Q: The target is a post-transcriptional regulator from Bacillaceae: MDREQLMPALQSKVDELKLLGYEQATIEDVWNCLMMKKWKKNKEEKRLFELVNDVLSLRASDYMAYIVTKEQKHDRWFTEEGFSELEQLF

The starting nanobody is: QLQLVESGGGLVQAGGSMRLSCAASGFISDYVVGWHRQAPGKQRELVAKIYKVRTAYDDSVKGRFTISRDNTKNTVYLQMNSLKVEDTAVYYCAAIFYGPDGDILYWGQGTQVTVSS

Here is the predicted structure of the unmutated complex.
């Protein structure tokens, strides 16, 4: 897959987000944000330059909205007590 | 599309050990990953799950099975010790992402584990 080919663009986006004050930004968070927002179904049809553009054009505001909502959802569901229950996840 | 590929299954004698691997095509550290199993004629059941550093196990495997992850390889493992004939099943890896726009669940194709007496 294109992870290796996209790594420079992903790192550049992470560096940009950190400069904007999002010190916890990671390549994985950027990748998963893109998977949810832009690459859910049509990624295999895109050429490398289109994928690079998707990475570089990801807005910091969209990234941050994704992170906040994800963390709020996970904090509610994945407390130590909540996670111990097997039936909760599948 | 996240792809999950299980490996490591096979035939083992009771009391033996086996390690299953679930290799993911993408980044999975924010996913809950679980190992499920389905014995012939039975319902699929969750055996173990992991989210970040948190793990949970079905009572039937506690103390014998250990789930772990290696984020650098995007791989989750199930170490199975003290195997019993009743552990015989097809073992499936599943990964679920509880995202802001909904939940996404992926399944592997499964790997057979057969424990002989």
């Amino acid at each position: 897959m294109d992870r290796e080919q996209l790594m420079p663009a992903l790192q550049s986006k992470v560096d940009e987000l950190k400069l904007l004050g999002y010190e916890q930004a990671t390549i994985e968070d950027v990748w998963n944000c893109l998977m949810m927002k832009k690459w859910k179904k049509n990624k295999e049809e895109k050429r490398l330059f289109e994928l690079v553009n998707d990475v570089l054009s990801l807005r910091a505001s969209d990234y941050m909205a994704y992170i906040v909502t994800k963390e709020q959802k996970h904090d509610r569901w994945f407390t130590e007590e909540g996670f111990s229950e097997l039936e909760q996840l599948f | 599309q996240l792809q999950l590929v299980e490996s490591g299954g096979g035939l083992v004698q009771a009391g033996g050990s086996m390690r299953l691997s679930c290799a993911a095509s993408g980044f999975i550290s924010d996913y809950v990953v679980g190992w499920h199993r389905q014995a012939p004629g039975k319902q699929r059941e969750l055996v173990a799950k992991i989210y970040k550093v948190r793990t949970a196990y079905d009572d039937s495997v506690k103390g014998r099975f250990t789930i772990s992850r290696d984020n650098t390889k995007n791989t989750v493992y199930l170490q199975m010790n003290s195997l019993k004939v009743e552990d015989t099943a097809v073992y499936y890896c599943a990964a679920i992402f509880y995202g802001p726009d909904g939940d996404i669940l992926y399944w592997g194709q499964g790997t057979q584990v057969t424990v002989s007496s």

A: All structures and binding outcomes here are predictions, with no measurements behind them.

Q: With each chain numbered sequentially, what do the binder replacements p.Val32Tyr in CDR1 and p.Tyr51Leu in CDR2 do?

A: Val32 sits against the target's Phe78, Phe83, Leu89 and Phe90, while Tyr51 shares the first two and hydrogen-bonds to target His74. The pair is disfavored by the calculation, so the start remains the reference. No reliable pose emerges, but tyrosine may crowd this hydrophobic patch, and leucine lacks the bonding hydroxyl.

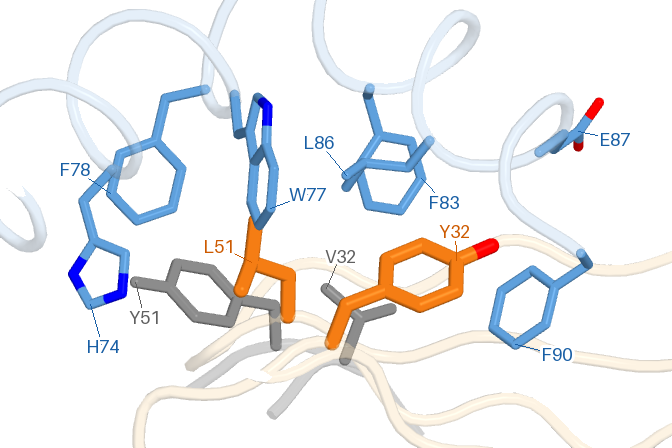
Replacements p.Val32Tyr and p.Tyr51Leu, with old side chains gray, new ones orange and target residues, including His74, Phe78 and Phe83, blue. Only one of the repeated predictions is pictured each time, with dashes for its possible hydrogen bonds; the discussion ignores those that don't recur across predictions.

Q: What about p.Asp58Asn in CDR2 with p.Phe97Trp in CDR3?

A: Asp58 touches target Leu86, and Phe97 meets target Met36, Tyr66 and Lys70. Predicted affinity decreases. The binding geometry is uncertain; the larger ring may fit poorly, though the lost charge could also matter.

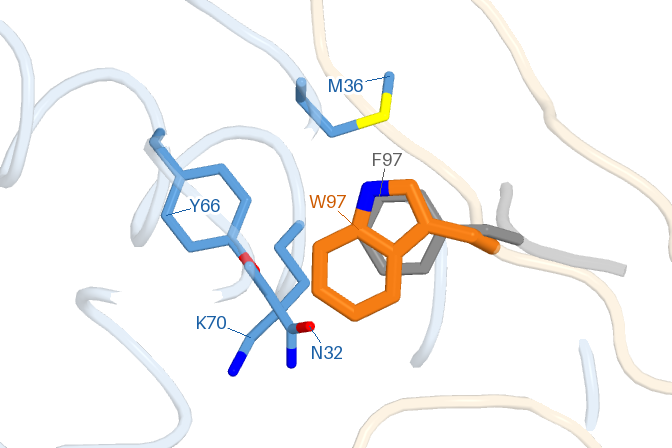
Replacement p.Phe97Trp with target Met36, Tyr66 and Lys70.

Q: And p.Ala56Ser in CDR2?

A: Ala56 rests on target Ser84. The replacement is predicted to be neutral and is not kept. Serine touches target Phe83 instead, and its similar size probably disturbs little.

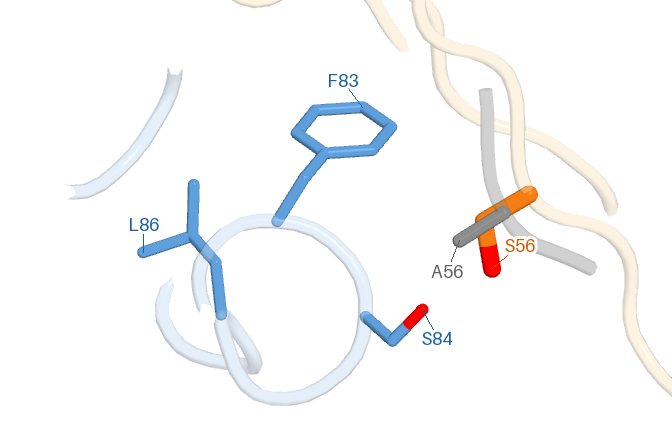
Replacement p.Ala56Ser with target Phe83, Ser84 and Leu86.

Q: How does p.Tyr31Ile in CDR1 fare?

A: Tyr31 only grazes target Asn32. This step is expected to enhance affinity and becomes the reference. Isoleucine makes no steady target contact, but binder Gln1 gains a backbone hydrogen bond with target Trp39, and Val32 trades target Phe78 for Trp77 and Leu86. CDR1 also loses backbone bonds to target Glu28, so the benefit seems indirect, perhaps from the loop resettling.

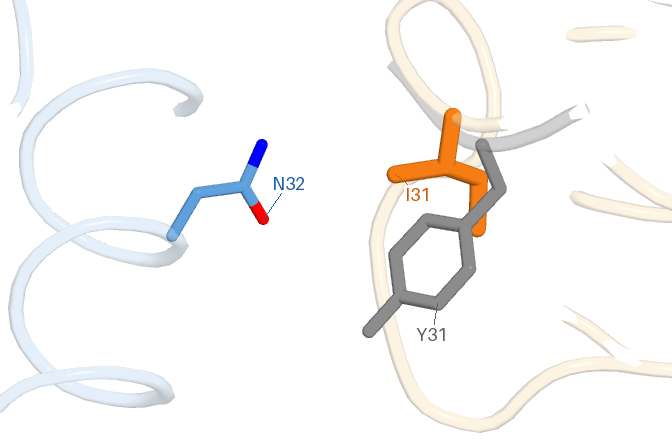
Replacement p.Tyr31Ile beside target Asn32.

Q: What happens with p.Tyr51Ser?

A: Tyr51 now lies among target His74, Trp77, Phe78 and Phe83, still bonding to the histidine. Predicted affinity decreases sharply, and the complex cannot be modelled with confidence. Serine keeps a hydroxyl but is presumably too short to reach the histidine or fill this aromatic cluster.

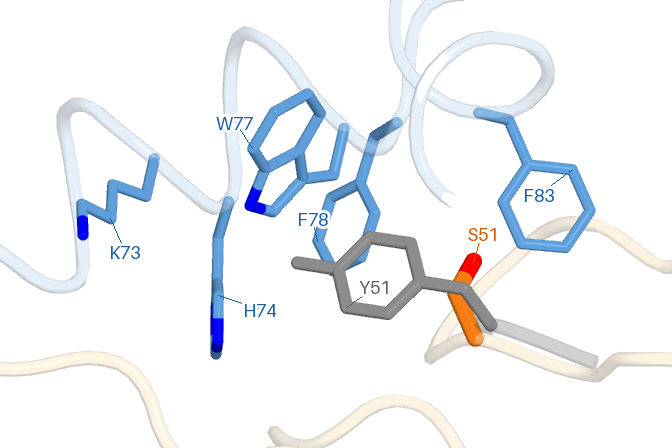
Replacement p.Tyr51Ser with target His74, Trp77, Phe78 and Phe83.

Q: And p.Ala56Ile with p.Tyr98Leu in CDR3?

A: Ala56 now touches target Phe83, while Tyr98 spans target Tyr66, Thr69, Lys70, Lys73 and Trp77. The variant is expected to be a weaker binder. Ile56 adds target Phe78, and Leu98 meets target Lys73, His74 and Trp77. Branched bulk at 56 may shift the fit, but neither replacement is isolated.

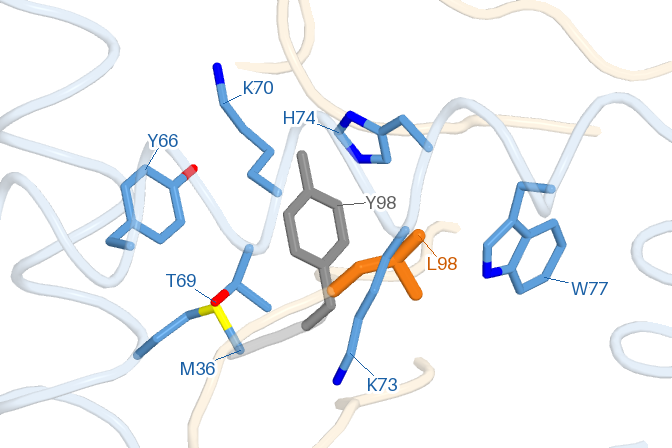
Replacement p.Tyr98Leu with target Tyr66, Lys73, His74 and Trp77.

Q: What of p.Arg54Tyr in CDR2 with p.Phe97Gly?

A: Arg54 hydrogen-bonds to the backbone of target Phe78, and Phe97 now covers target Asn32, Met35 and Met36. The calculation strongly disfavors this step and yields no dependable pose. Tyrosine probably cannot reproduce arginine's bond, and glycine leaves nothing to cover the methionines.

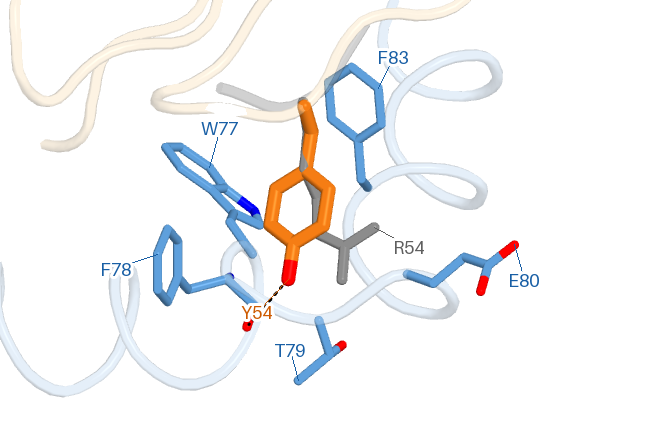
Replacement p.Arg54Tyr with target Phe78, Thr79 and Phe83.

Q: How about the CDR2 neighbours p.Ile50Phe and p.Tyr51Ile?

A: Ile50 just brushes target Phe83, while Tyr51 fills the aromatic cluster. Together the replacements are predicted to be deleterious. Phe50 finds no steady partner, Ile51 retains only target Trp77, and binder Lys49 loses its salt bridge to target Glu87. Losing tyrosine's ring and hydroxyl is a plausible cause.

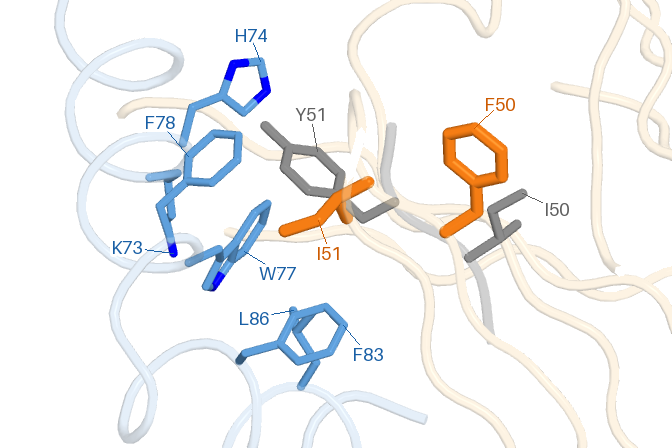
Replacements p.Ile50Phe and p.Tyr51Ile with target His74, Trp77 and Phe83.

Q: And p.Tyr51Asn with p.Arg54Gln?

A: Both original residues lean on target Phe78 and Phe83 and make hydrogen bonds. This is expected to be a much weaker binder, and its placement is unresolved. Amides can hydrogen-bond too, but likely lack the reach and broad surface needed here.

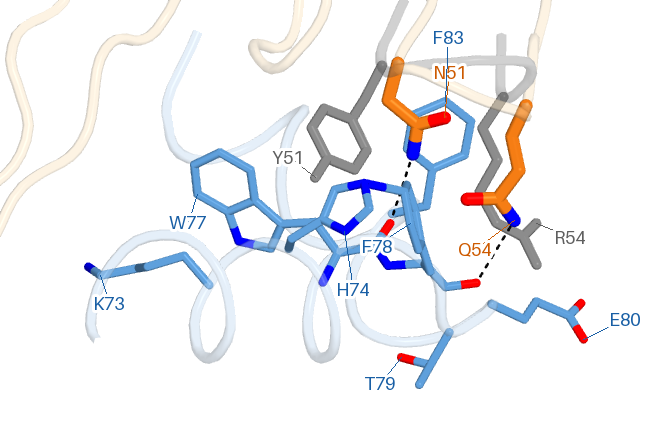
Replacements p.Tyr51Asn and p.Arg54Gln with target His74, Phe78 and Phe83.

Q: What do p.Asp30Gln in CDR1 and p.Leu105Tyr in CDR3 do?

A: Asp30 forms a salt bridge with target Lys70, though it lies near the target's acidic Glu28 and Asp29. Leu105 touches target Phe90. The pair is expected to reduce affinity greatly. With no trustworthy pose, the reasons are tentative: glutamine would relieve repulsion but forfeit the bridge, and tyrosine may crowd the phenylalanine.

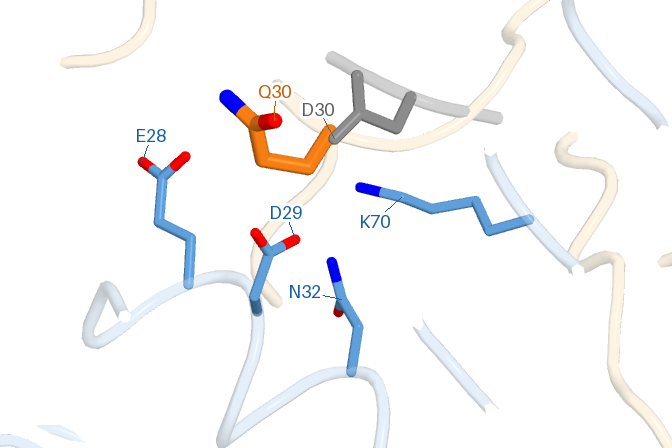
Replacement p.Asp30Gln with target Glu28, Asp29 and Lys70.

Q: What about p.Lys52Pro in CDR2 with p.Tyr98Gly?

A: Lys52 contacts target Phe78, and Tyr98 lies along the target's helical stretch from Tyr66 to Trp77. The step is predicted to be highly deleterious, with no clear binding mode. Proline restricts the backbone and might distort the loop beside binder Tyr51, although this step alone cannot assign the blame.

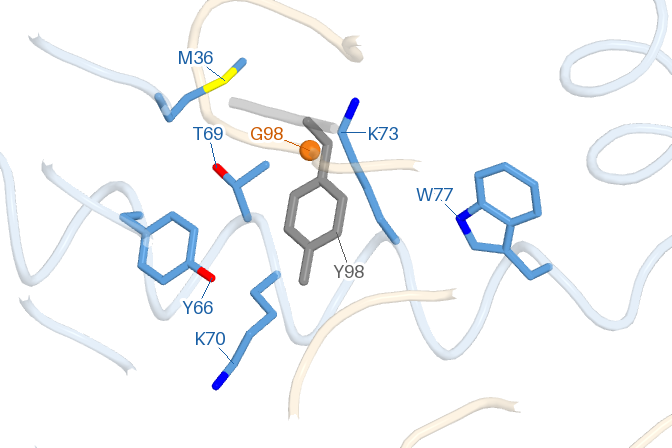
Replacement p.Tyr98Gly with target Tyr66, Lys70 and Trp77.

Q: And p.Tyr98Val with p.Asp103Phe, both in CDR3?

A: Tyr98 lines that same stretch, and Asp103 forms a salt bridge with target Lys73. Predicted affinity decreases. Val98 keeps target Lys73 and Trp77, while Phe103 reaches target Leu89, a hydrophobic contact that may not repay the lost charge pair.

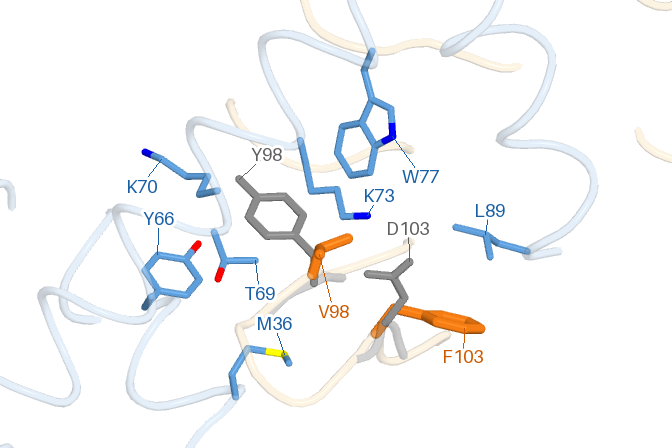
Replacements p.Tyr98Val and p.Asp103Phe with target Lys73, Trp77 and Leu89.

Q: What does p.Asp103Phe do alone?

A: It removes the same partner of target Lys73, leaving binder Tyr98 in place. The variant is strongly disfavored by the calculation and cannot be placed reliably. This suggests that the aspartate matters, and that the smaller valine at 98 softens the damage in the previous step.

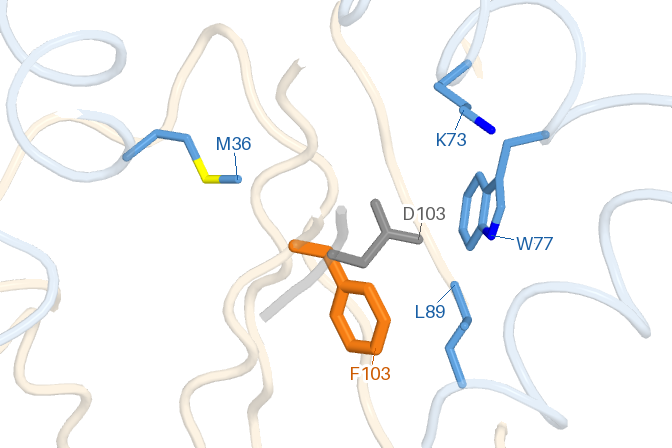
Replacement p.Asp103Phe with target Lys73, Trp77 and Leu89.

Q: How do p.Ala56Ser and p.Tyr98Gly fare together?

A: Ala56 touches target Phe83, and Tyr98 has its broad helical contact. Predicted affinity increases greatly, making this the reference. Ser56 keeps target Phe83, Gly98 scarcely touches the target, and binder Lys49 gains target Leu86 while losing a hydrogen bond to target Ser84.

These contacts do not explain the gain; glycine may let CDR3 settle with less strain. Serine's earlier neutrality points toward glycine, but comes from a different reference. The result also casts suspicion on proline in the earlier glycine pairing.

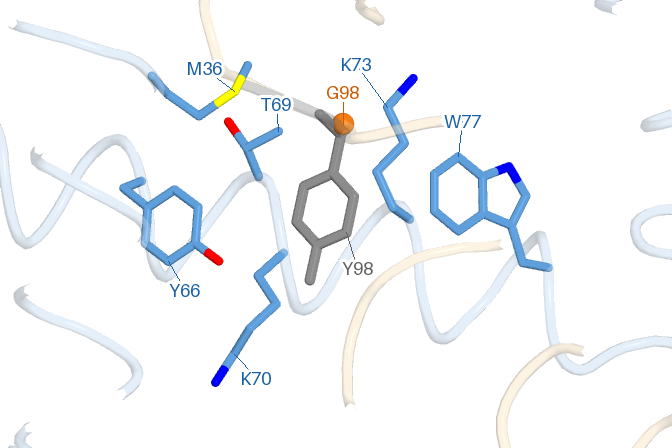
Replacement p.Tyr98Gly with target Met36, Tyr66, Lys73 and Trp77.

Q: What about p.Ser29His in CDR1 with p.Ala95Met in CDR3?

A: Ser29 hydrogen-bonds to target Glu28, and Ala95 lightly touches target Phe90. The variant is expected to be a far weaker binder. No convincing pose results; either larger side chain might overfill its site, and histidine may lose the bond.

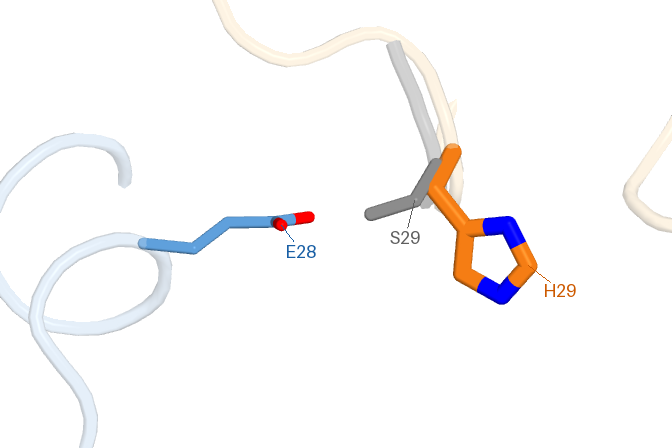
Replacement p.Ser29His beside target Glu28, with the variant laid onto the reference pose.

Q: And p.Asp30Phe with p.Asp101Glu in CDR3?

A: Asp30 still pairs with target Lys70, while Asp101 hardly reaches target Lys40. The step is predicted to be strongly deleterious. Phe30 rests against target Glu28 and Lys70, and the longer Glu101 forms a salt bridge with target Lys40. A hydrophobic ring among charged residues may cost more than that bridge returns.

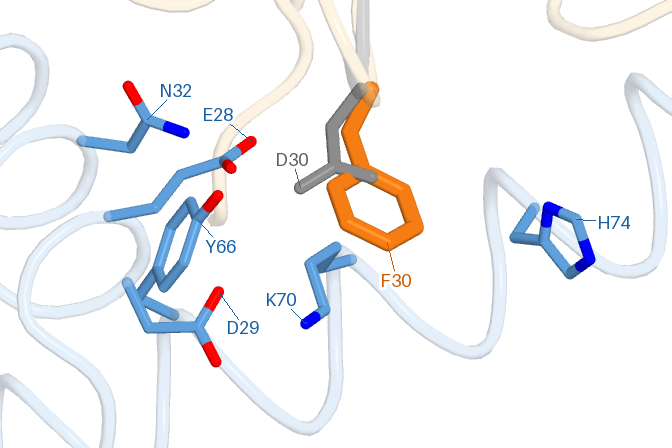
Replacement p.Asp30Phe with target Glu28, Asp29 and Lys70.

Q: What do p.Phe27Tyr in CDR1 and p.Gly99Asn in CDR3 do?

A: Phe27 lies against target Arg3, Glu28 and Trp31, and Gly99 skims target Met36 and Thr69. The pair is favored by the calculation and becomes the reference. Tyr27 preserves the ring's contacts, Asn99 hydrogen-bonds to target Lys40, and the backbone of binder Gly26 bonds to target Arg3. These bonds may outweigh the loss of binder Asp30's salt bridge, though neither replacement can be credited alone.

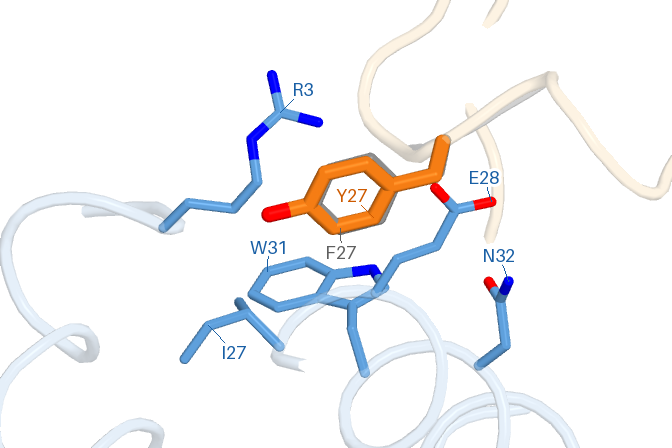
Replacement p.Phe27Tyr with target Arg3, Glu28 and Trp31.

Q: Which design ranks best overall?

A: The one carrying p.Phe27Tyr, p.Tyr31Ile, p.Ala56Ser, p.Tyr98Gly and p.Gly99Asn: QLQLVESGGGLVQAGGSMRLSCAASGYISDIVVGWHRQAPGKQRELVAKIYKVRTSYDDSVKGRFTISRDNTKNTVYLQMNSLKVEDTAVYYCAAIFGNPDGDILYWGQGTQVTVSS

Its interface is confidently modelled, and it is expected to be a much stronger binder than the start.

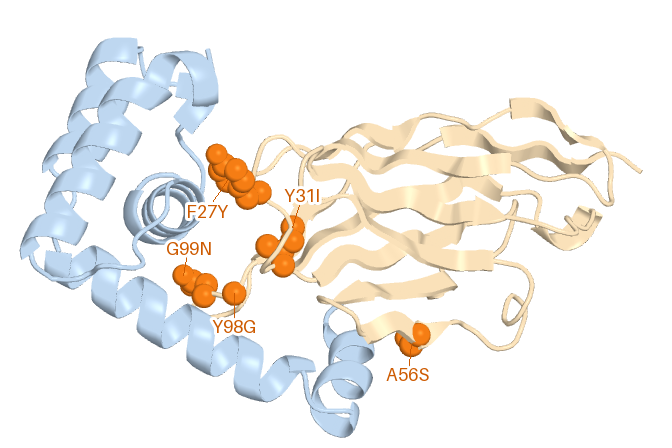
The whole final complex, with the target pale blue, the binder pale orange and side chains that differ from the start as orange spheres.

Q: What does this target want from a binder?

A: The predictions favor covering its aromatic surface. Binder Tyr51 sits among target His74, Trp77, Phe78 and Phe83, with binder Arg54 bonding to the nearby backbone. The binder's aliphatic Val32, Leu46, Ile96 and Leu105 gather around target Phe90, its Phe97 covers target Met35 and Met36, and its ring at 27 meets target Trp31.

Around these, they favor polar partners: binder Asp103 for target Lys73 and Arg76, Lys49 for target Glu87, Ser29 for target Glu28, and Asn99 for target Lys40. They also prefer isoleucine to tyrosine at 31, and glycine at 98 alongside serine at 56, although neither Ile31 nor Gly98 makes much contact.

They argue most directly against shrinking Tyr51 to serine or exchanging Asp103 for phenylalanine. Proline at 52, extra bulk at 29, 32, 95 or 105, and the replacements tried at 30, 54 and 97 also look unfavorable, though that evidence comes only from paired changes.